# Mutating a minibinder against E2 family protein E

The target is bacterial E2 family protein E: MNARIEAELGLLRLHYDEAEYVHTGGLHWFRVGPLRTPENWSPDAIPAVFSVTEGHPGAVPYGFYVPADLTFNGKPPSEHPAPHQPPFAGKWRFLSWQAVGWRPTADISTGSNLWGWVRSFVQRLREGQ

The starting minibinder is: GIEELKEEARRVVEEARREVRRKMRAAEGEGEEQKKRFFRRAERKLRRLLRRVEEIARRARELGEEGVEEAEKILKRIRYIYDFVKMLA

Predicted complex (target, then binder):
Amino acid sequence: MNARIEAELGLLRLHYDEAEYVHTGGLHWFRVGPLRTPENWSPDAIPAVFSVTEGHPGAVPYGFYVPADLTFNGKPPSEHPAPHQPPFAGKWRFLSWQAVGWRPTADISTGSNLWGWVRSFVQRLREGQ
Amino acid sequence: GIEELKEEARRVVEEARREVRRKMRAAEGEGEEQKKRFFRRAERKLRRLLRRVEEIARRARELGEEGVEEAEKILKRIRYIYDFVKMLA
Repeated sequence: MNARIEAELGLLRLHYDEAEYVHTGGLHWFRVGPLRTPENWSPDAIPAVFSVTEGHPGAVPYGFYVPADLTFNGKPPSEHPAPHQPPFAGKWRFLSWQAVGWRPTADISTGSNLWGWVRSFVQRLREGQ
Repeated sequence: GIEELKEEARRVVEEARREVRRKMRAAEGEGEEQKKRFFRRAERKLRRLLRRVEEIARRARELGEEGVEEAEKILKRIRYIYDFVKMLA
């Protein structure tokens, strides 16, 4: 685990009760939670999974996974082709999402970081059923 | 009982989180030496909080199997926060 990824994991663990990390298949994988879901989504708290490449923090994060049983008003959200299979137990559904204004700095606290990325997931749920 | 110990530990972990977040905000825009001083102060406070959680964990273990599980969860959370502060300091 390189120094940047280590700092990202520590920051996530500061803000989330659960934050797990796996480095496999050339990717840095994270499972974080619980995340509170917006109104009319069920369950009301979920884990989320995402990965970043070896180019992190320079490469813009793309997409995240939610539990396959996540629903809005009883219906699953629109599915997108998953680029990879998460290395965490459970069934997952991939949602497309791209970081806006991704501007990382050498100081994890003053630029874009994975805590900010995870915080944006709720907005994706609000915008896309 | 176990529920009282869980609540006591929760408050200590939340205090640790608040302390680290306060120091991160205070460090914004500061030079590297000042940032490290803020995080060294956070580290000292976190060492005291870690000792408090270790005491809670010892008491929890006396309550049996559920107490052992809760002690391990509580200790893991505070140690992650402590290790993060050490990295920044």

Every structure and binding outcome here comes from prediction, and none has been measured.

## Round 1: Y80E, I81L and M87H

All three mutations fall on binder helix 3, where Y80 lies against target R13, I81 against L14, and M87 across E6 and A7. In the prediction, the variant looks like a worse binder than the starting sequence, which remains the working design.

E80 forms a salt bridge with target R13 and L81 still meets L14, but H87 reaches only A7. Binder K76 also comes near the like-charged R13. Lost packing may outweigh the new bridge, though the three effects cannot be separated.

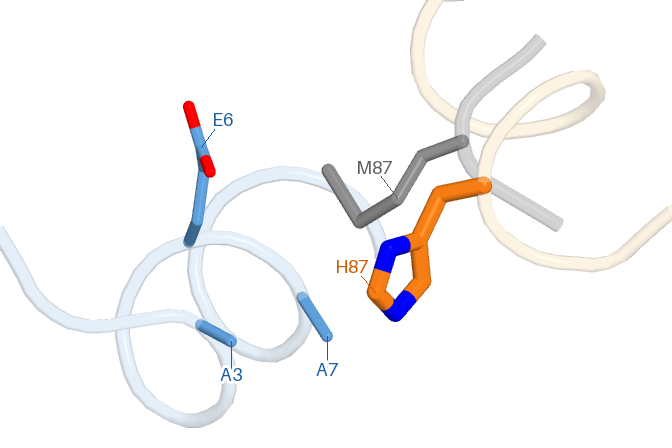
M87H beside target A3, E6 and A7, with the old side chain gray, the new one orange and target residues blue. In every panel, a dashed line is a polar contact in that particular model; some don't hold up in repeat predictions, and the text doesn't count them.

## Round 2: R77K

R77, on helix 3, only grazes target D17. Next to the working design, the R77K variant is predicted to bind about equally well, and R77 stays. The lysine makes no lasting contact with the target, which suggests that the arginine's glancing touch is worth little.

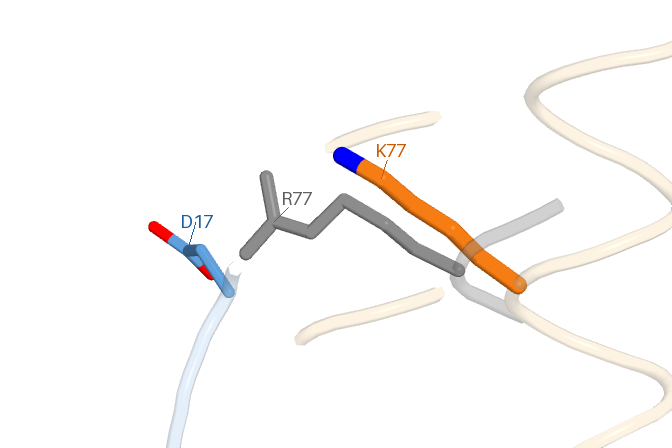
R77K with target D17.

## Round 3: F84Y

F84 on helix 3 rests its ring on G10 and L11 of the target helix. If F84Y is engineered into this binder, the target is expected to find it a far looser partner, so we keep phenylalanine.

The tyrosine still covers target G10 and L11 and adds L14, while binder M24 loses L11. Glycine leaves a shallow hollow on a helix that a ring can fill closely. The added hydroxyl probably crowds this spot or sheds its water without adequate compensation.

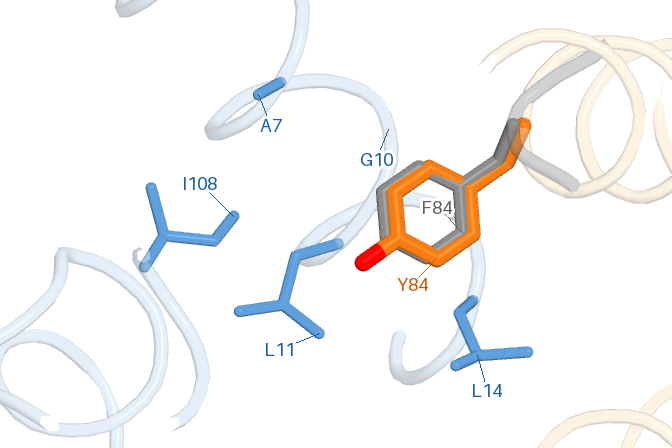
F84Y among target A7, G10, L11, L14 and I108.

## Round 4: M24Q

M24 reaches from helix 1 to target L11. The M24Q variant is modelled as a far worse binder than the working design and is dropped. It cannot be placed on the target reliably, so there are no new contacts to read. Glutamine is close to methionine in size, and I suspect its polar amide is unwelcome beside a leucine.

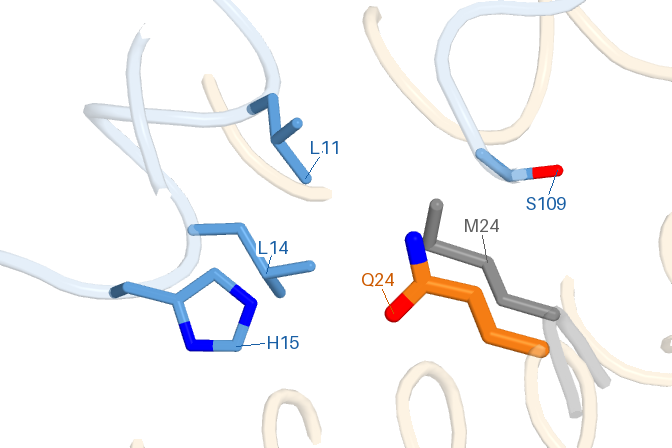
M24Q with target L11, L14, H15 and S109.

## Round 5: K6R, Q34S and Y80R

K6 on helix 1 and Q34 on helix 2 have no regular target partner, while Y80 leans on target R13. Compared with the working design, this variant is computed to bind about as well, and it is not adopted.

R6 and S34 stay clear of the interface. R80 lies against target R13 despite their shared charge, binder R21 gains a hydrogen bond to the L14 backbone, and F84 extends to A7. Arginines can stack their flat ends, so reach and shape may matter more than charge at position 80.

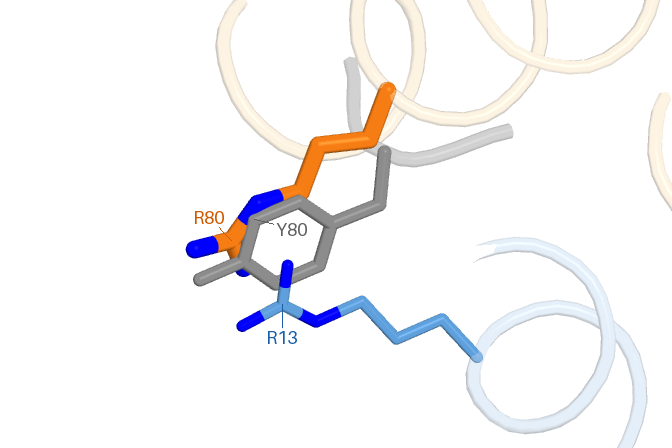
Y80R next to target R13.

## Round 6: E28L, F39Y and R52E

E28 sits in the loop after helix 1, and F39 and R52 are on helix 2. None touches the target consistently. With these mutations, the target is predicted to find the binder a tighter partner, and all three enter the working design.

L28 now lies against target S109, while Y39 and E52 remain off the interface. Elsewhere, binder R77 settles onto target D17 and M24 slips off L11. Leucine plausibly helps by adding packing and removing a negative charge from the vicinity of target D107, but its share is not isolated.

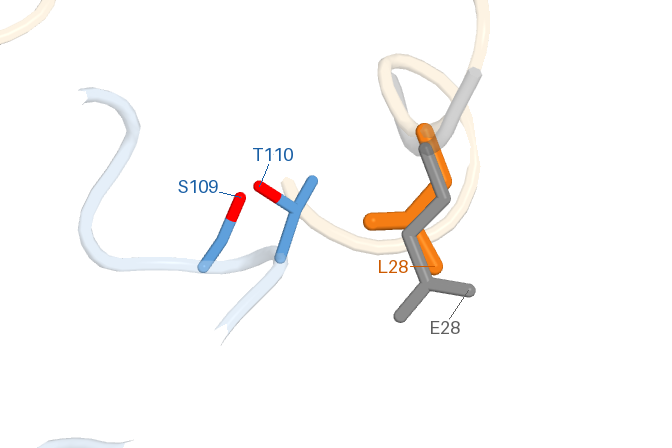
E28L beside target S109 and T110.

## Round 7: R77H, F84H and M87H

Along helix 3, R77 meets target D17, F84 now covers G10, L11 and L14, and M87 spans E6 and A7. The histidine variant looks, in the model, like a much worse binder than the working design, and we leave it behind.

No dependable bound arrangement emerges. Putting polar imidazoles against a largely nonpolar stretch of target helix is a likely cause, though no single mutation can be blamed.

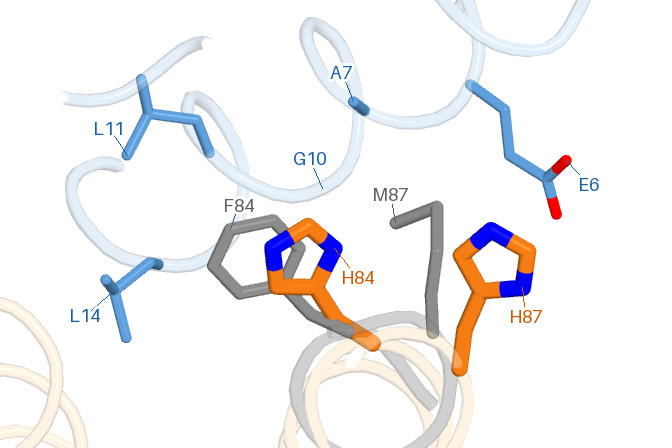
F84H and M87H with target E6, A7, G10, L11 and L14, the variant laid onto the earlier design's pose.

## Round 8: Y80I

In the working design, Y80 both lies along target R13 and hydrogen-bonds to it. Next to that design, the Y80I variant is predicted to bind far worse, so tyrosine stays.

I80 still touches R13 but cannot make the hydrogen bond. Binder L28 also loses target S109, and R77 loses D17. A short, β-branched side chain seems a poor substitute for the ring, perhaps altering how the whole binder sits.

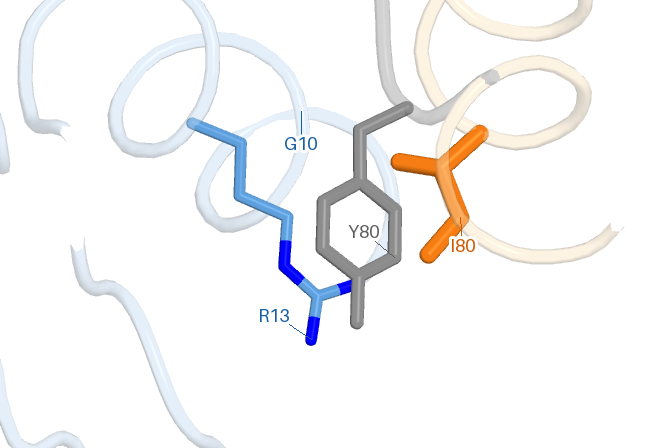
Y80I with target G10 and R13.

## Round 9: R17I, L28H and F84Y

Binder R17, on helix 1, lies against target L14, hydrogen-bonds to its backbone and forms a salt bridge with target D17. L28 touches target S109, and F84 covers G10, L11 and L14. With these mutations built in, the target is expected to find a far looser partner, and none is kept.

The model finds no convincing way to dock the variant. F84Y was already damaging alone, and isoleucine cannot reproduce the arginine's polar bonds, so the losses may compound.

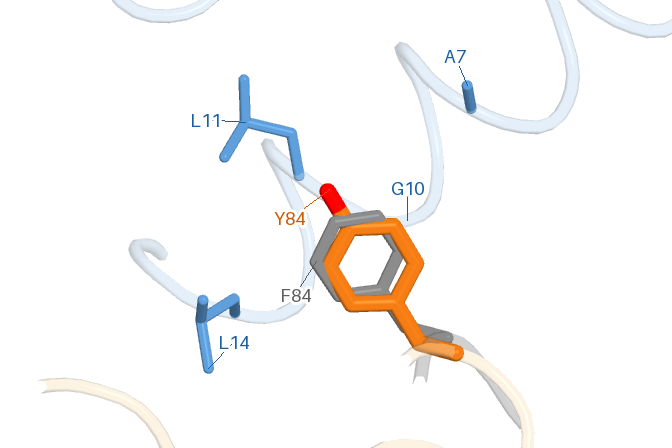
F84Y with target A7, G10, L11 and L14.

## Round 10: K35E, F84L and M87Y

K35 on helix 2 makes a salt bridge with target D107, while F84 and M87 lie along the target helix from E6 to L14. This variant is modelled as a far worse binder than the working design and is discarded.

Its placement is too uncertain to give contacts. In the old arrangement, E35 would face another acid, L84 would lack a flat ring, and Y87 would add bulk. Any of these could contribute.

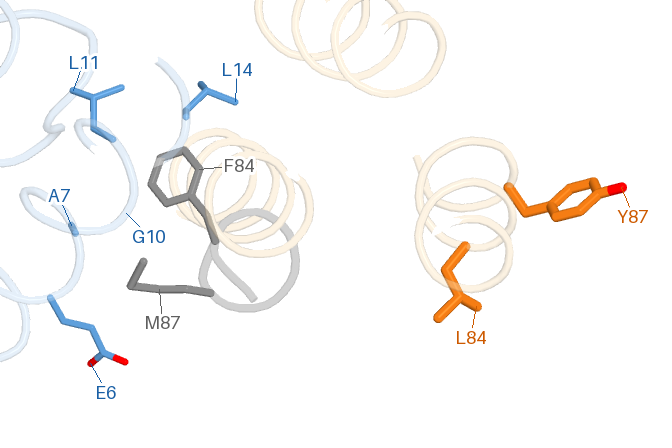
F84L and M87Y with target E6, A7, G10, L11 and L14, the variant superposed on the earlier design's pose.

## Round 11: E55R, E66D and Y80F

E55 on helix 2 and E66 in the following loop make no sustained target contact, whereas Y80 hydrogen-bonds to target R13. Set against the working design, the variant is computed to bind worse, and we pass it over.

F80 keeps its ring against R13 without the hydrogen bond, and R55 and D66 stay off the target. Binder R21 picks up target L14. The missing hydroxyl is the simplest explanation, although the other two mutations may play a part.

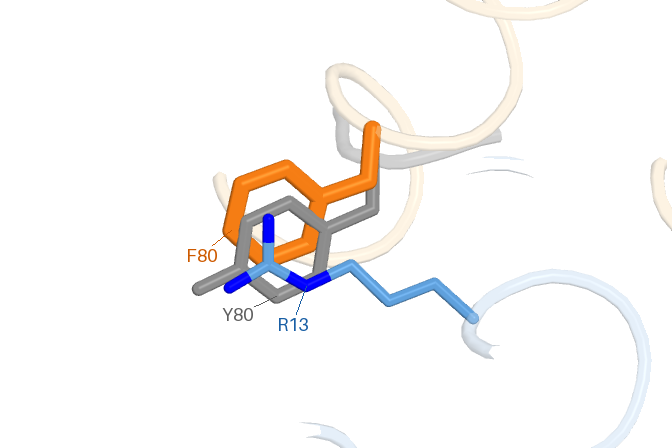
Y80F beside target R13.

## Round 12: K35Q, Y80F and F84M

K35 pairs with target D107, Y80 bonds to R13, and F84 sits over G10, L11 and L14. If all three are mutated, the target is predicted to find the binder a much looser partner. The working design stands.

The complex has no trustworthy geometry. The drop is larger than in round 11, which also carries Y80F, pointing to an added cost from losing the salt bridge, the ring at 84, or both.

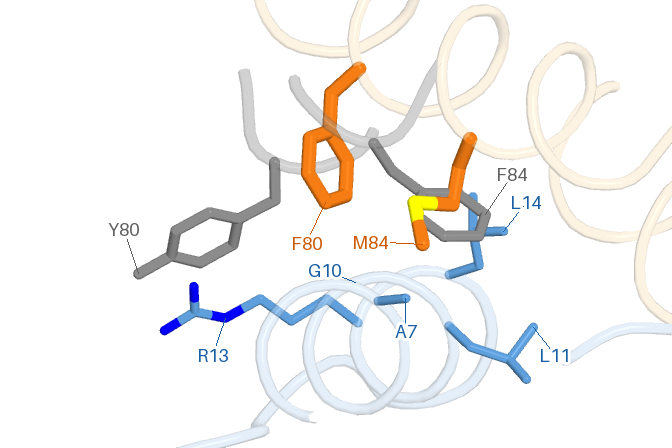
F84M and Y80F with target A7, G10, L11, R13 and L14.

## Round 13: R21M, R77N and F84L

R21 on helix 1 rests against target H15, R77 against D17, and F84 on the patch around G10. By prediction, this variant looks like a far worse binder than the working design, and it goes no further.

The model cannot settle on a binding mode. F84L is shared with round 10 and is the natural suspect, but it has companions in both cases.

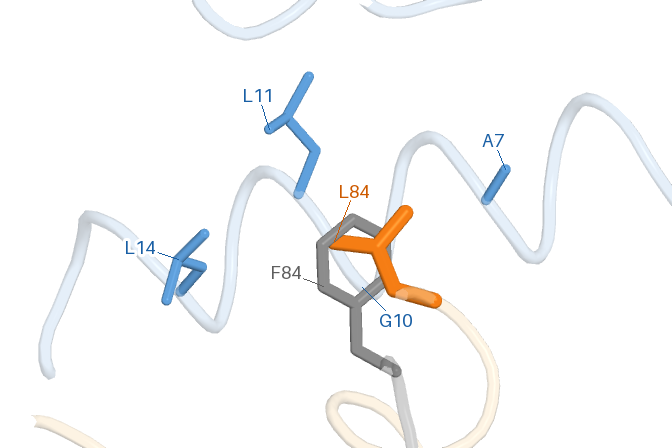
F84L with target A7, G10, L11 and L14.

## Round 14: F84T

Here only F84 changes, the ring that spans target G10, L11 and L14. Next to the working design, the F84T variant is expected to bind far worse, so F84 remains.

This one mutation is enough to leave the binder without a credible position on the target. Threonine is small, polar and a mediocre helix former, and it probably leaves the nonpolar patch uncovered. Together with F84Y, this argues for a side chain that is both broad and wholly nonpolar.

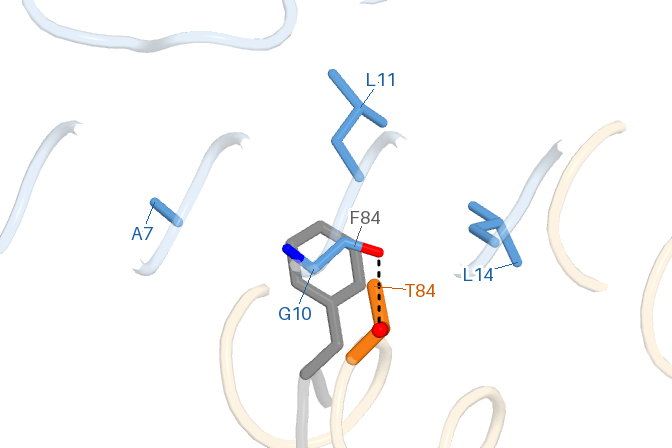
F84T with target A7, G10, L11 and L14.

## Round 15: R21K, R77Q and M87L

R21 contacts target H15, R77 contacts D17, and M87 covers E6 and A7. With these mutations in place, the target is predicted to find the binder a tighter partner, and all three join the working design.

K21 touches target L14 as well as H15, Q77 just brushes D17, and L87 retains E6 and A7. Binder M24 regains target L11, and F84 adds A7. The binder seems to seat more snugly, perhaps helped by leucine being less flexible than methionine, but the credit belongs to the set.

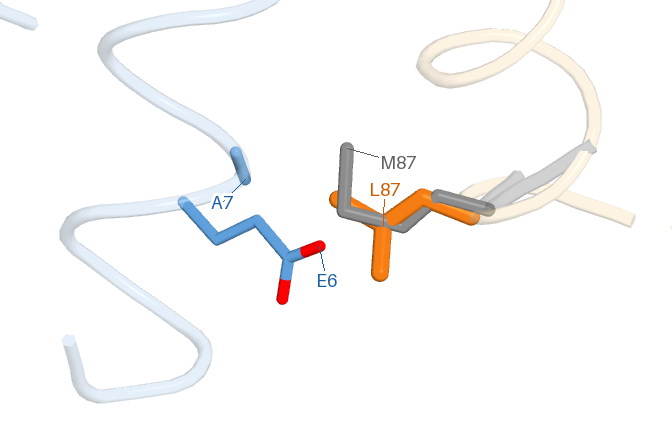
M87L beside target E6 and A7.

## Round 16: R18E

R18 is on helix 1 and, unlike its neighbour R17, has no stable target contact. The R18E variant is modelled as neither a better nor a worse binder than the working design, which keeps R18. The glutamate also stays off the target, presumably why reversing the charge matters so little.

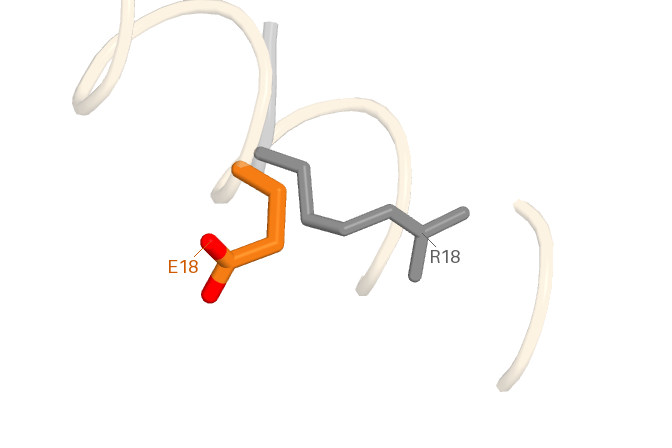
R18E, with no target residue close enough to draw.

## Round 17: I74L

I74 lies on helix 3 without engaging the target. Compared with the working design, the I74L variant is computed to bind better, and the mutation is carried forward.

L74 makes no steady contact either, but binder Q77 now rests on target D17, and I81 recovers the L14 contact it had at the start. Leucine suits a helix better than isoleucine and may adjust how helix 3 sits. Any such effect is indirect, and the contacts do not establish it.

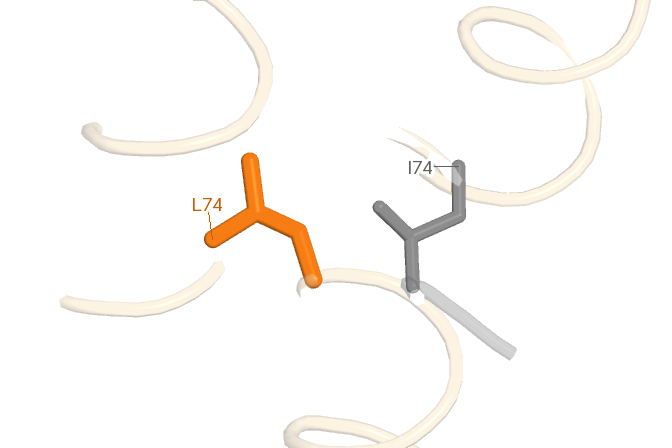
I74L, with no target residue near enough to be shown.

## Round 18: Y80T

Y80 still lies along target R13 and hydrogen-bonds to it. If Y80T is engineered into this binder, the target is expected to find it a far looser partner, so the mutation is rejected.

T80 touches R13 without a hydrogen bond. Binder Q77 loses target D17, and both I81 and F84 lose L14. Threonine's hydroxyl probably sits too near the backbone to stand in for tyrosine's, and, as with isoleucine, the disturbance spreads to other contacts.

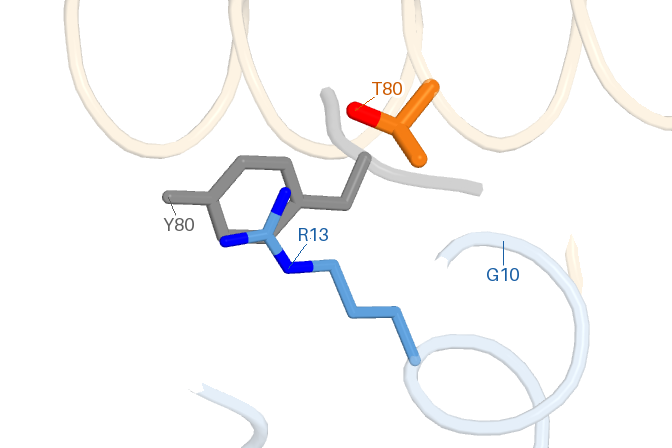
Y80T with target G10 and R13.

## The final design and what the target wants

The best design is the one from round 17, carrying R21K, E28L, F39Y, R52E, I74L, R77Q and M87L. It is predicted to bind far better than the start, and its interface is modelled with confidence.

Its sequence is: GIEELKEEARRVVEEARREVKRKMRAALGEGEEQKKRFYRRAERKLRRLLREVEEIARRARELGEEGVEEAEKLLKQIRYIYDFVKLLA

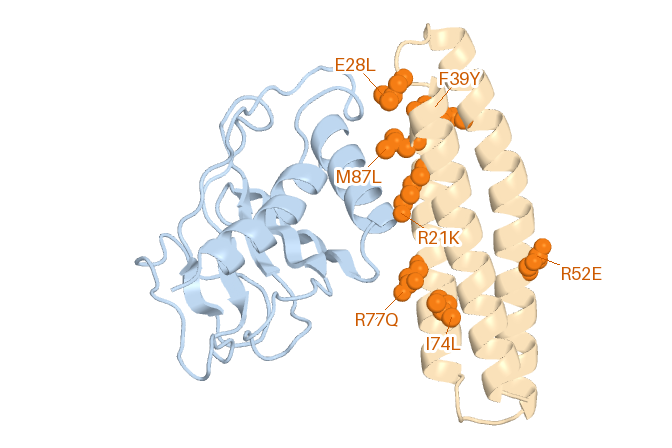
The final complex, with the target pale blue, the binder pale orange and side chains that differ from the start as orange spheres.

The predictions favor close nonpolar packing along the target helix from E6 to H15. The clearest preference is for phenylalanine at binder position 84, over target A7, G10, L11 and L14. Around it, M24 meets target L11, V20 and I81 meet L14, and L87 covers E6 and A7. Position 80 favors a long side chain with a flat, hydrogen-bonding end against target R13. Tyrosine serves well, and arginine is tolerated in one combination.

At the edges, the favored design keeps binder R17 on target D17 and the L14 backbone, and K35 on target D107. It also places K21 by target L14 and H15, L28 by S109, and Q77 by D17, although none of these residues is tested alone. Away from the contact surface, leucine is preferred to isoleucine at 74.

The predictions argue against tyrosine or threonine at 84, glutamine at 24, and short β-branched residues at 80. Every combination that replaces F84 or removes the R17 or K35 salt bridge also fares badly, so those side chains are best preserved.